# Fitting a nanobody to a zinc-finger domain protein

The starting design is a 120-residue nanobody that lays its CDR3 along a target strand and rests CDR1, CDR2 and part of its framework against a neighboring helix. The target is a transcription factor zinc-finger domain-containing protein from a Planctomycetota bacterium. Every structure here is a computed model, and every binding outcome is a prediction rather than a measurement.

Target: MAKPFLIYVKQCPVCGDGLCRVRVCHDLQRGRLTGCILCDECETVWTDPTLKQKFLRGKVEGTPCCPDCGQSLWEPNSHWADIPEVCLLGWYDSVQIVRKENRDQIV

Starting nanobody: QVQLQESGGGLVQPGGSLRLSCAASGSISSNYIMGWYRQTPGNQRELVATIHSDGRTFYADSLKGRFTISRENAENTVYLQMNSLKPEDTAIYYCKYLERSAKRKFHIYWGQGTQVTVSS

Numbering runs sequentially along each chain, with no antibody scheme. Binder Arg104 and Phe106 form backbone hydrogen bonds with target Gly35 and Leu33, while binder Ile33, Leu47, Thr50 and Phe58 gather around target Pro84. Each trial mutates the best binder so far, called the parent.

## CDR3 along the target's strand

Binder Arg104 lies against target Gly35, Thr47 and Trp91. Does R104L compromise binding relative to the parent? Yes, the prediction is worse. Leucine keeps the backbone bond and still meets Thr47 and Trp91, but binder contacts with target Cys87 and Leu89 lapse. A purely hydrophobic side chain may be insufficient at this partly polar site.

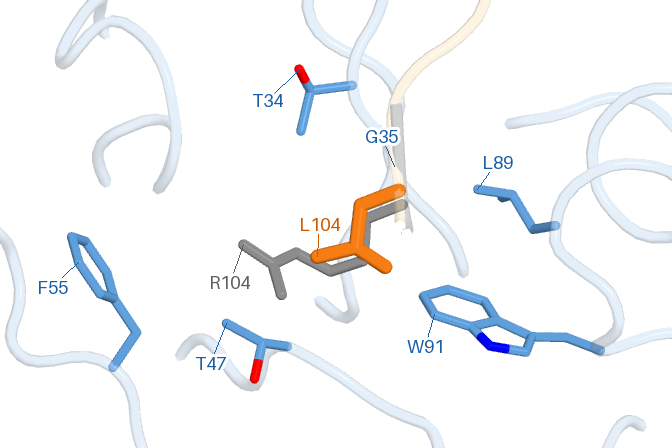
R104L near target Gly35, Thr47 and Trp91, with the old side chain gray, the new one orange and target residues blue. Throughout, dashed lines are the polar contacts of just the one model drawn; only those that persist from model to model count as bonds in the text.

Would you expect R104Y, replacing that same arginine, to help the binder engage? Yes, it is predicted to help, and it becomes the parent. Tyrosine rests against target Trp91 and hydrogen-bonds to Asp48. The Cys87 and Leu89 contacts lapse here too, so the ring and its polar tip probably make the difference.

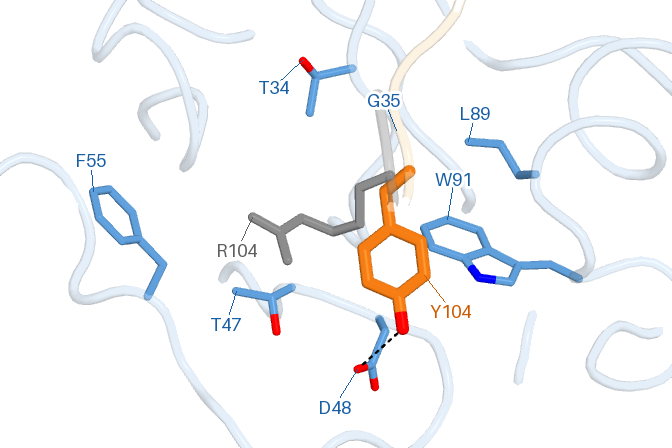
R104Y near target Thr47, Asp48 and Trp91.

Binder Tyr104 now touches target Asp48 and Trp91, and binder Phe106 nestles among target Val24, Leu33, Glu85, Leu88 and Leu89. Can you order Y104H with F106Y without worrying about binding? Yes, predicted binding holds about steady, though the parent stays. His104 keeps Trp91 and trades the Asp48 bond for one to Thr47's backbone, while Tyr106 adds a bond to Glu85. Both may be acceptable rings, or their effects may cancel.

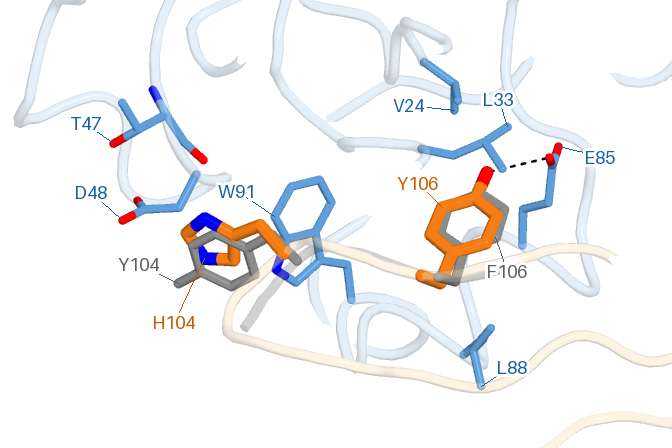
Y104H and F106Y near target Leu33, Thr47, Glu85 and Trp91.

Binder Phe58 touches target Phe5 and Ile83, and binder Lys105 touches target Arg32, Thr34 and Asp68. F58V with K105T: good idea or bad? Good, as predicted affinity rises, and both mutations carry forward. Val58 keeps Ile83, Thr105 keeps Thr34, and binder Arg100 regains a hydrogen bond to target Leu89's backbone. Removing a positive charge beside Arg32 may help, and threonine suits strands, but neither mutation can be credited alone.

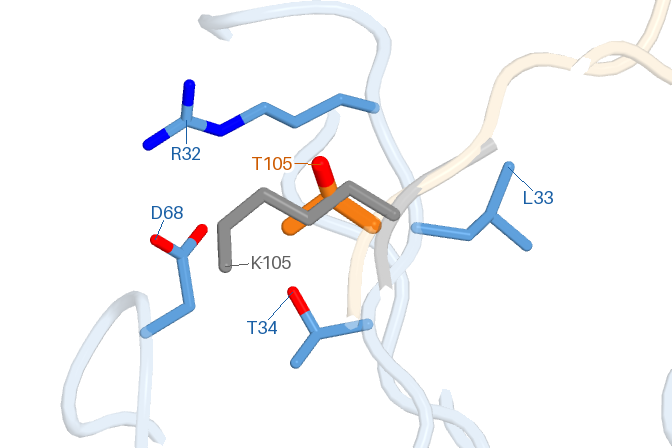
K105T near target Arg32, Thr34 and Asp68.

## Around the target's helix

Besides that backbone bond, binder Arg100 leans on target Leu88 and Leu89. Does R100W compromise binding? Yes, the prediction is far worse, and the binder no longer settles into a reliable position. There are no trustworthy contacts to read, but a bulky, rigid indole may not fit where flexible arginine does.

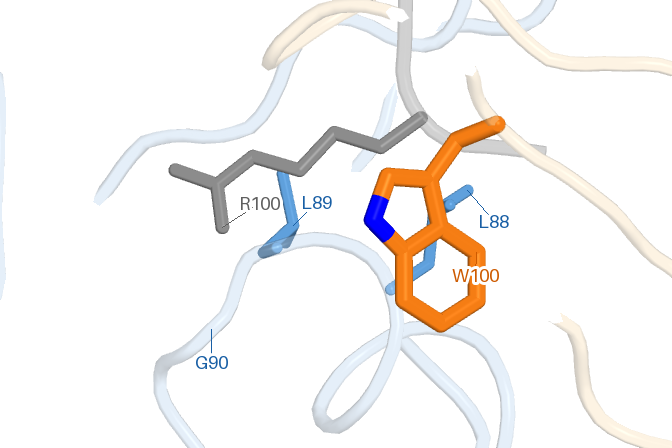
R100W near target Leu88, Leu89 and Gly90.

Binder Ile33, in CDR1, sits against target Pro84 and Leu88. Would you expect I33F to help? No, it is predicted to hinder engagement. The ring adds target Cys87, but binder Leu47 loses Pro84 and binder Arg100 loses its bond to Leu89. The larger residue may nudge its neighbors out of place.

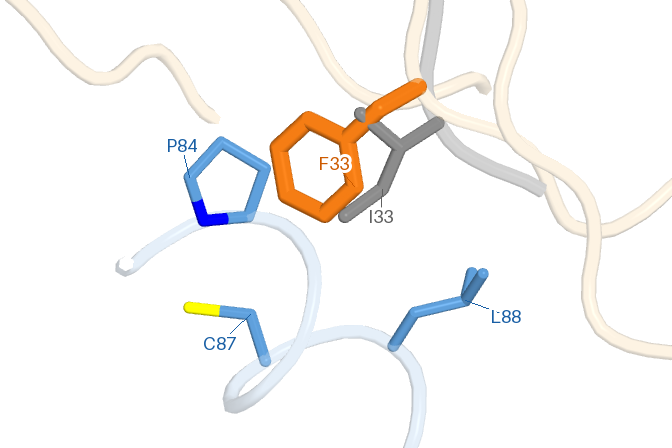
I33F near target Pro84, Cys87 and Leu88.

With that isoleucine still on the helix and binder Thr105 against target Thr34, can you safely order I33L with T105V? No, predicted binding drops. Leucine keeps both helix contacts, while valine touches target Arg32 instead of Thr34. Isoleucine's shape or threonine's hydroxyl could matter, but this pair cannot tell us which.

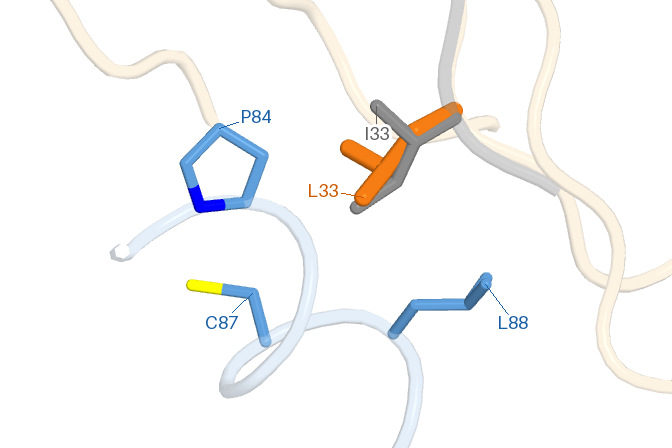
I33L near target Pro84, Cys87 and Leu88.

## The flanks of the interface

Binder Ile108 touches only target Leu33. Is I108V a good idea or a bad one? Neither, really: predicted binding holds about steady, and the parent stays. Valine still reaches Leu33, which suggests that the extra carbon contributes little.

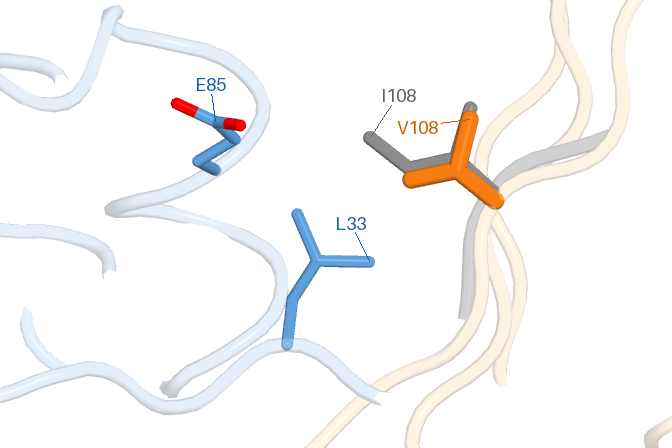
I108V near target Leu33 and Glu85.

Binder Tyr32 only grazes target Leu88, while binder Arg100 contacts Leu88 and Leu89. Does Y32W with R100N compromise binding? No, the prediction roughly matches the parent, which is kept. Trp32 remains peripheral. Asn100 keeps only Leu88, and binder Asn31 gains a bond to that residue's backbone. Arginine thus seems replaceable in this pairing, which points to bulk as tryptophan's problem at 100.

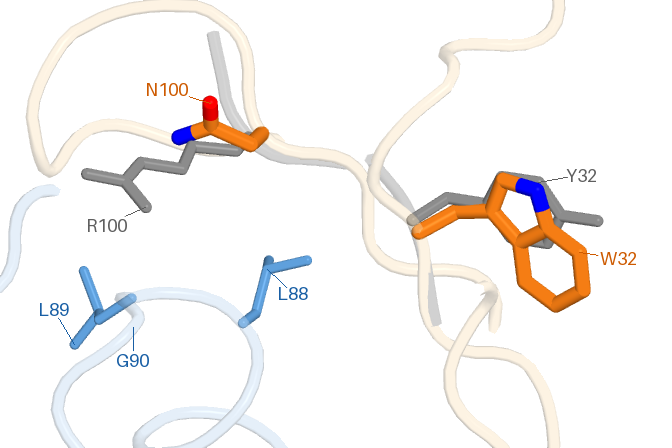
Y32W and R100N near target Leu88, Leu89 and Gly90.

Binder Arg56 rests on target Tyr92, and binder Thr105 on target Thr34. Would you expect R56H with T105R to help? No, the model suggests weaker engagement. His56 gives up Tyr92 and only brushes Cys87. Arg105 forms a salt bridge with target Asp68 but brings positive charge back beside Arg32. Either the lost contact or the repulsion could outweigh the bridge.

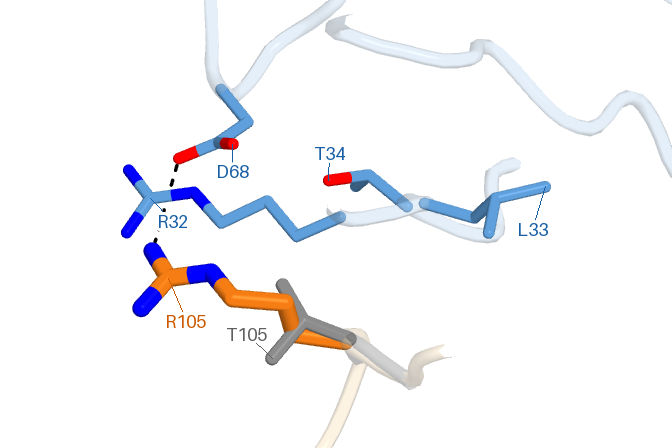
T105R near target Arg32, Thr34 and Asp68.

## Where strand and helix meet

Binder Phe106 fills the pocket lined by target Val24, Leu33, Glu85, Leu88 and Leu89. Can you order F106W without worry? No, predicted binding falls sharply. Tryptophan keeps those neighbors and adds Thr34 and Gly35, but binder Tyr104 loses target Thr47 and its bond to Asp48. The extra contacts probably reflect crowding.

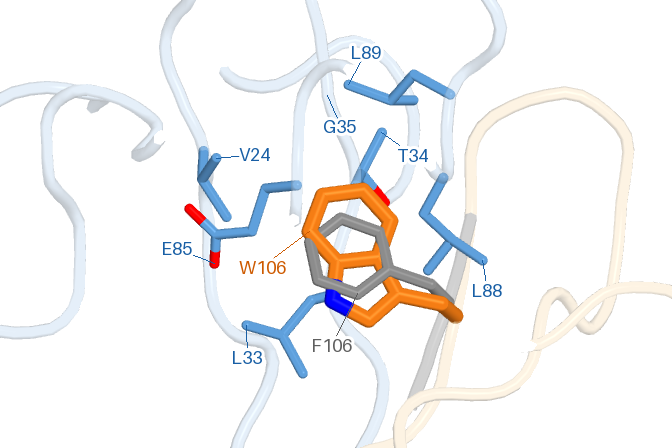
F106W near target Val24, Leu33, Gly35, Leu88 and Leu89.

Binder Leu98 touches target Leu88, at the edge of Phe106's pocket. L98R with F106Y: good idea or bad? Bad, with far worse predicted binding and no dependable arrangement of the complex. Since Tyr106 was tolerated in an earlier pair, suspicion falls on a charged Arg98 amid hydrophobic packing, though it is not tested alone.

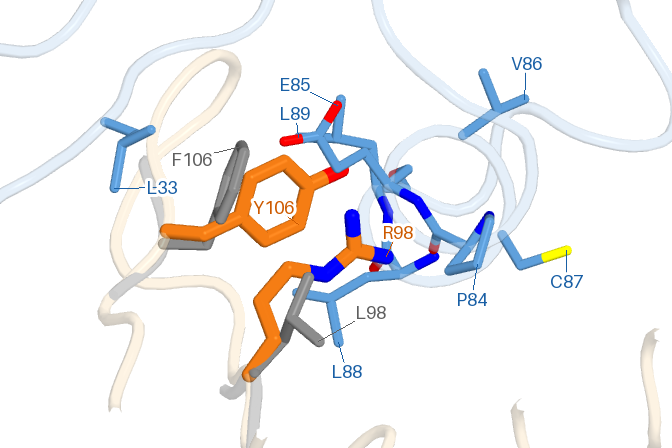
L98R and F106Y laid onto the parent's pose, near target Leu33, Pro84, Glu85 and Leu88.

Binder His107 lies against target Arg32 and hydrogen-bonds to Gly31's backbone. Does H107P compromise binding? Yes, the prediction is worse. Proline hardly reaches either residue, and the binder shifts, losing framework contacts with target Asp82 and Pro84. Its constrained backbone probably fits this extended stretch poorly.

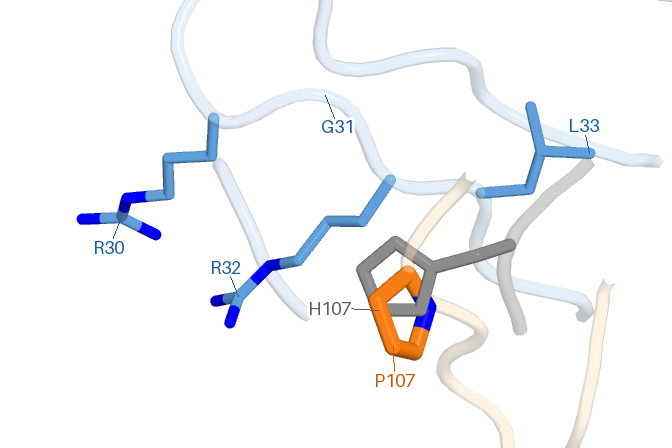
H107P near target Gly31, Arg32 and Leu33.

Binder Leu98 still reaches only target Leu88. Would you expect L98M to help? Yes, predicted engagement improves, and this becomes the parent. Methionine spans target Pro84, Glu85 and Leu88. Its long, unbranched chain likely follows the helix surface more closely without introducing charge.

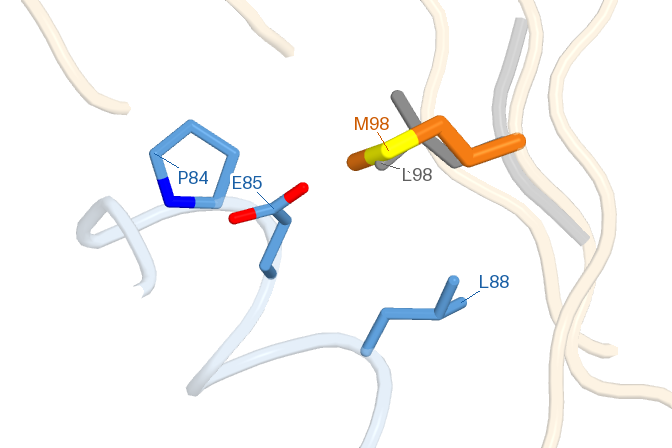
L98M near target Pro84, Glu85 and Leu88.

Binder Phe106 remains among the target's Val24, Leu33, Leu88 and Leu89. Can you order F106Q without risking binding? No, the prediction is far worse, and the binder's placement becomes uncertain. A polar amide is presumably a poor substitute for a ring in these oily surroundings.

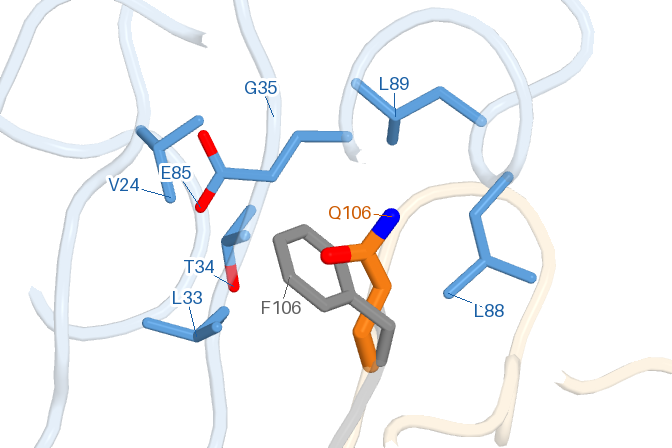
F106Q near target Val24, Leu33, Leu88 and Leu89.

What about trimming binder Ile108, still against target Leu33, with I108A: good idea or bad? Neither, as predicted binding is about the same, and the parent stays. Alanine scarcely reaches Leu33, so this contact appears dispensable.

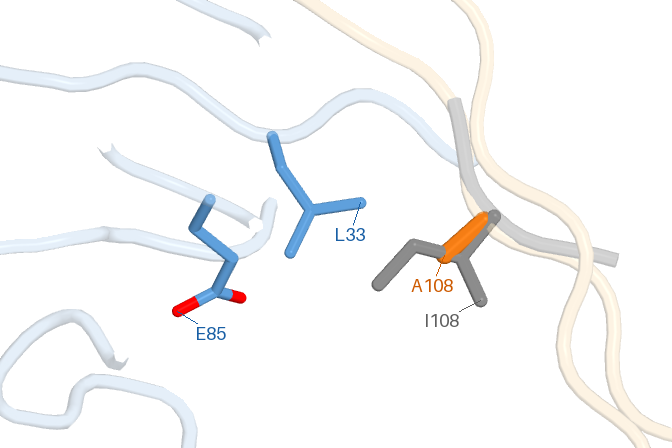
I108A near target Leu33 and Glu85.

Binder Lys96 only skims target Glu85, while binder Phe106 occupies its pocket. Does K96T with F106V compromise binding? Yes, severely in the prediction, which yields no credible docked position. Valine probably leaves the pocket underfilled, although losing the lysine may also contribute.

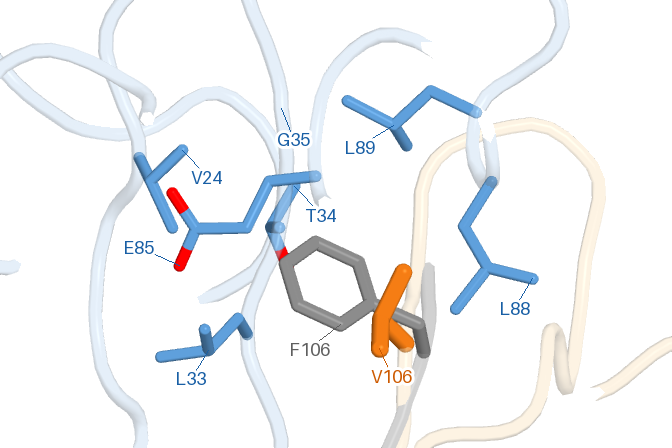
F106V near target Val24, Leu33, Leu88 and Leu89.

## The interface as a whole

The best design carries F58V, L98M, R104Y and K105T. It is predicted to bind far better than the start, with a confidently modeled interface.

Final nanobody: QVQLQESGGGLVQPGGSLRLSCAASGSISSNYIMGWYRQTPGNQRELVATIHSDGRTVYADSLKGRFTISRENAENTVYLQMNSLKPEDTAIYYCKYMERSAKYTFHIYWGQGTQVTVSS

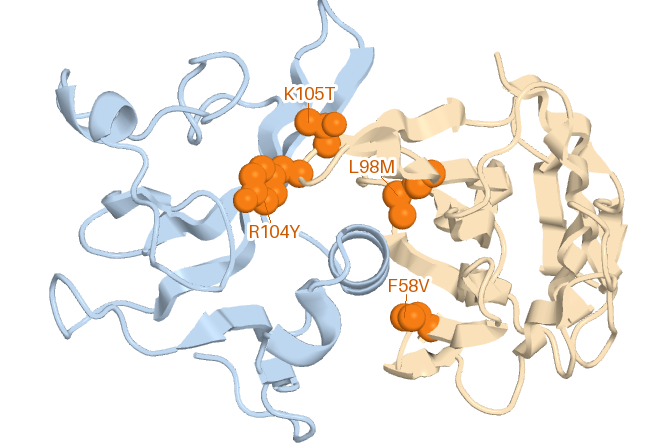
The final complex, with the target pale blue, the binder pale orange and side chains that differ from the start as orange spheres.

The predictions favor a CDR3 paired backbone to backbone with target Leu33 and Gly35, anchored by phenylalanine at binder position 106. Tyrosine may serve there, but designs with a larger ring, a small side chain or a polar amide fare much worse. Position 104 favors a ring with a polar group, such as tyrosine beside target Trp91 and Asp48.

Against the helix bearing target Pro84 and Leu88, the models favor methionine at binder position 98 and isoleucine at 33. Val58 and Thr105 are favored as a pair, and His107 is worth keeping, whereas position 108 tolerates smaller residues. The predictions argue against bulky rings at 33 and 100, proline at 107 and, less certainly, positive charge at 98 or 105.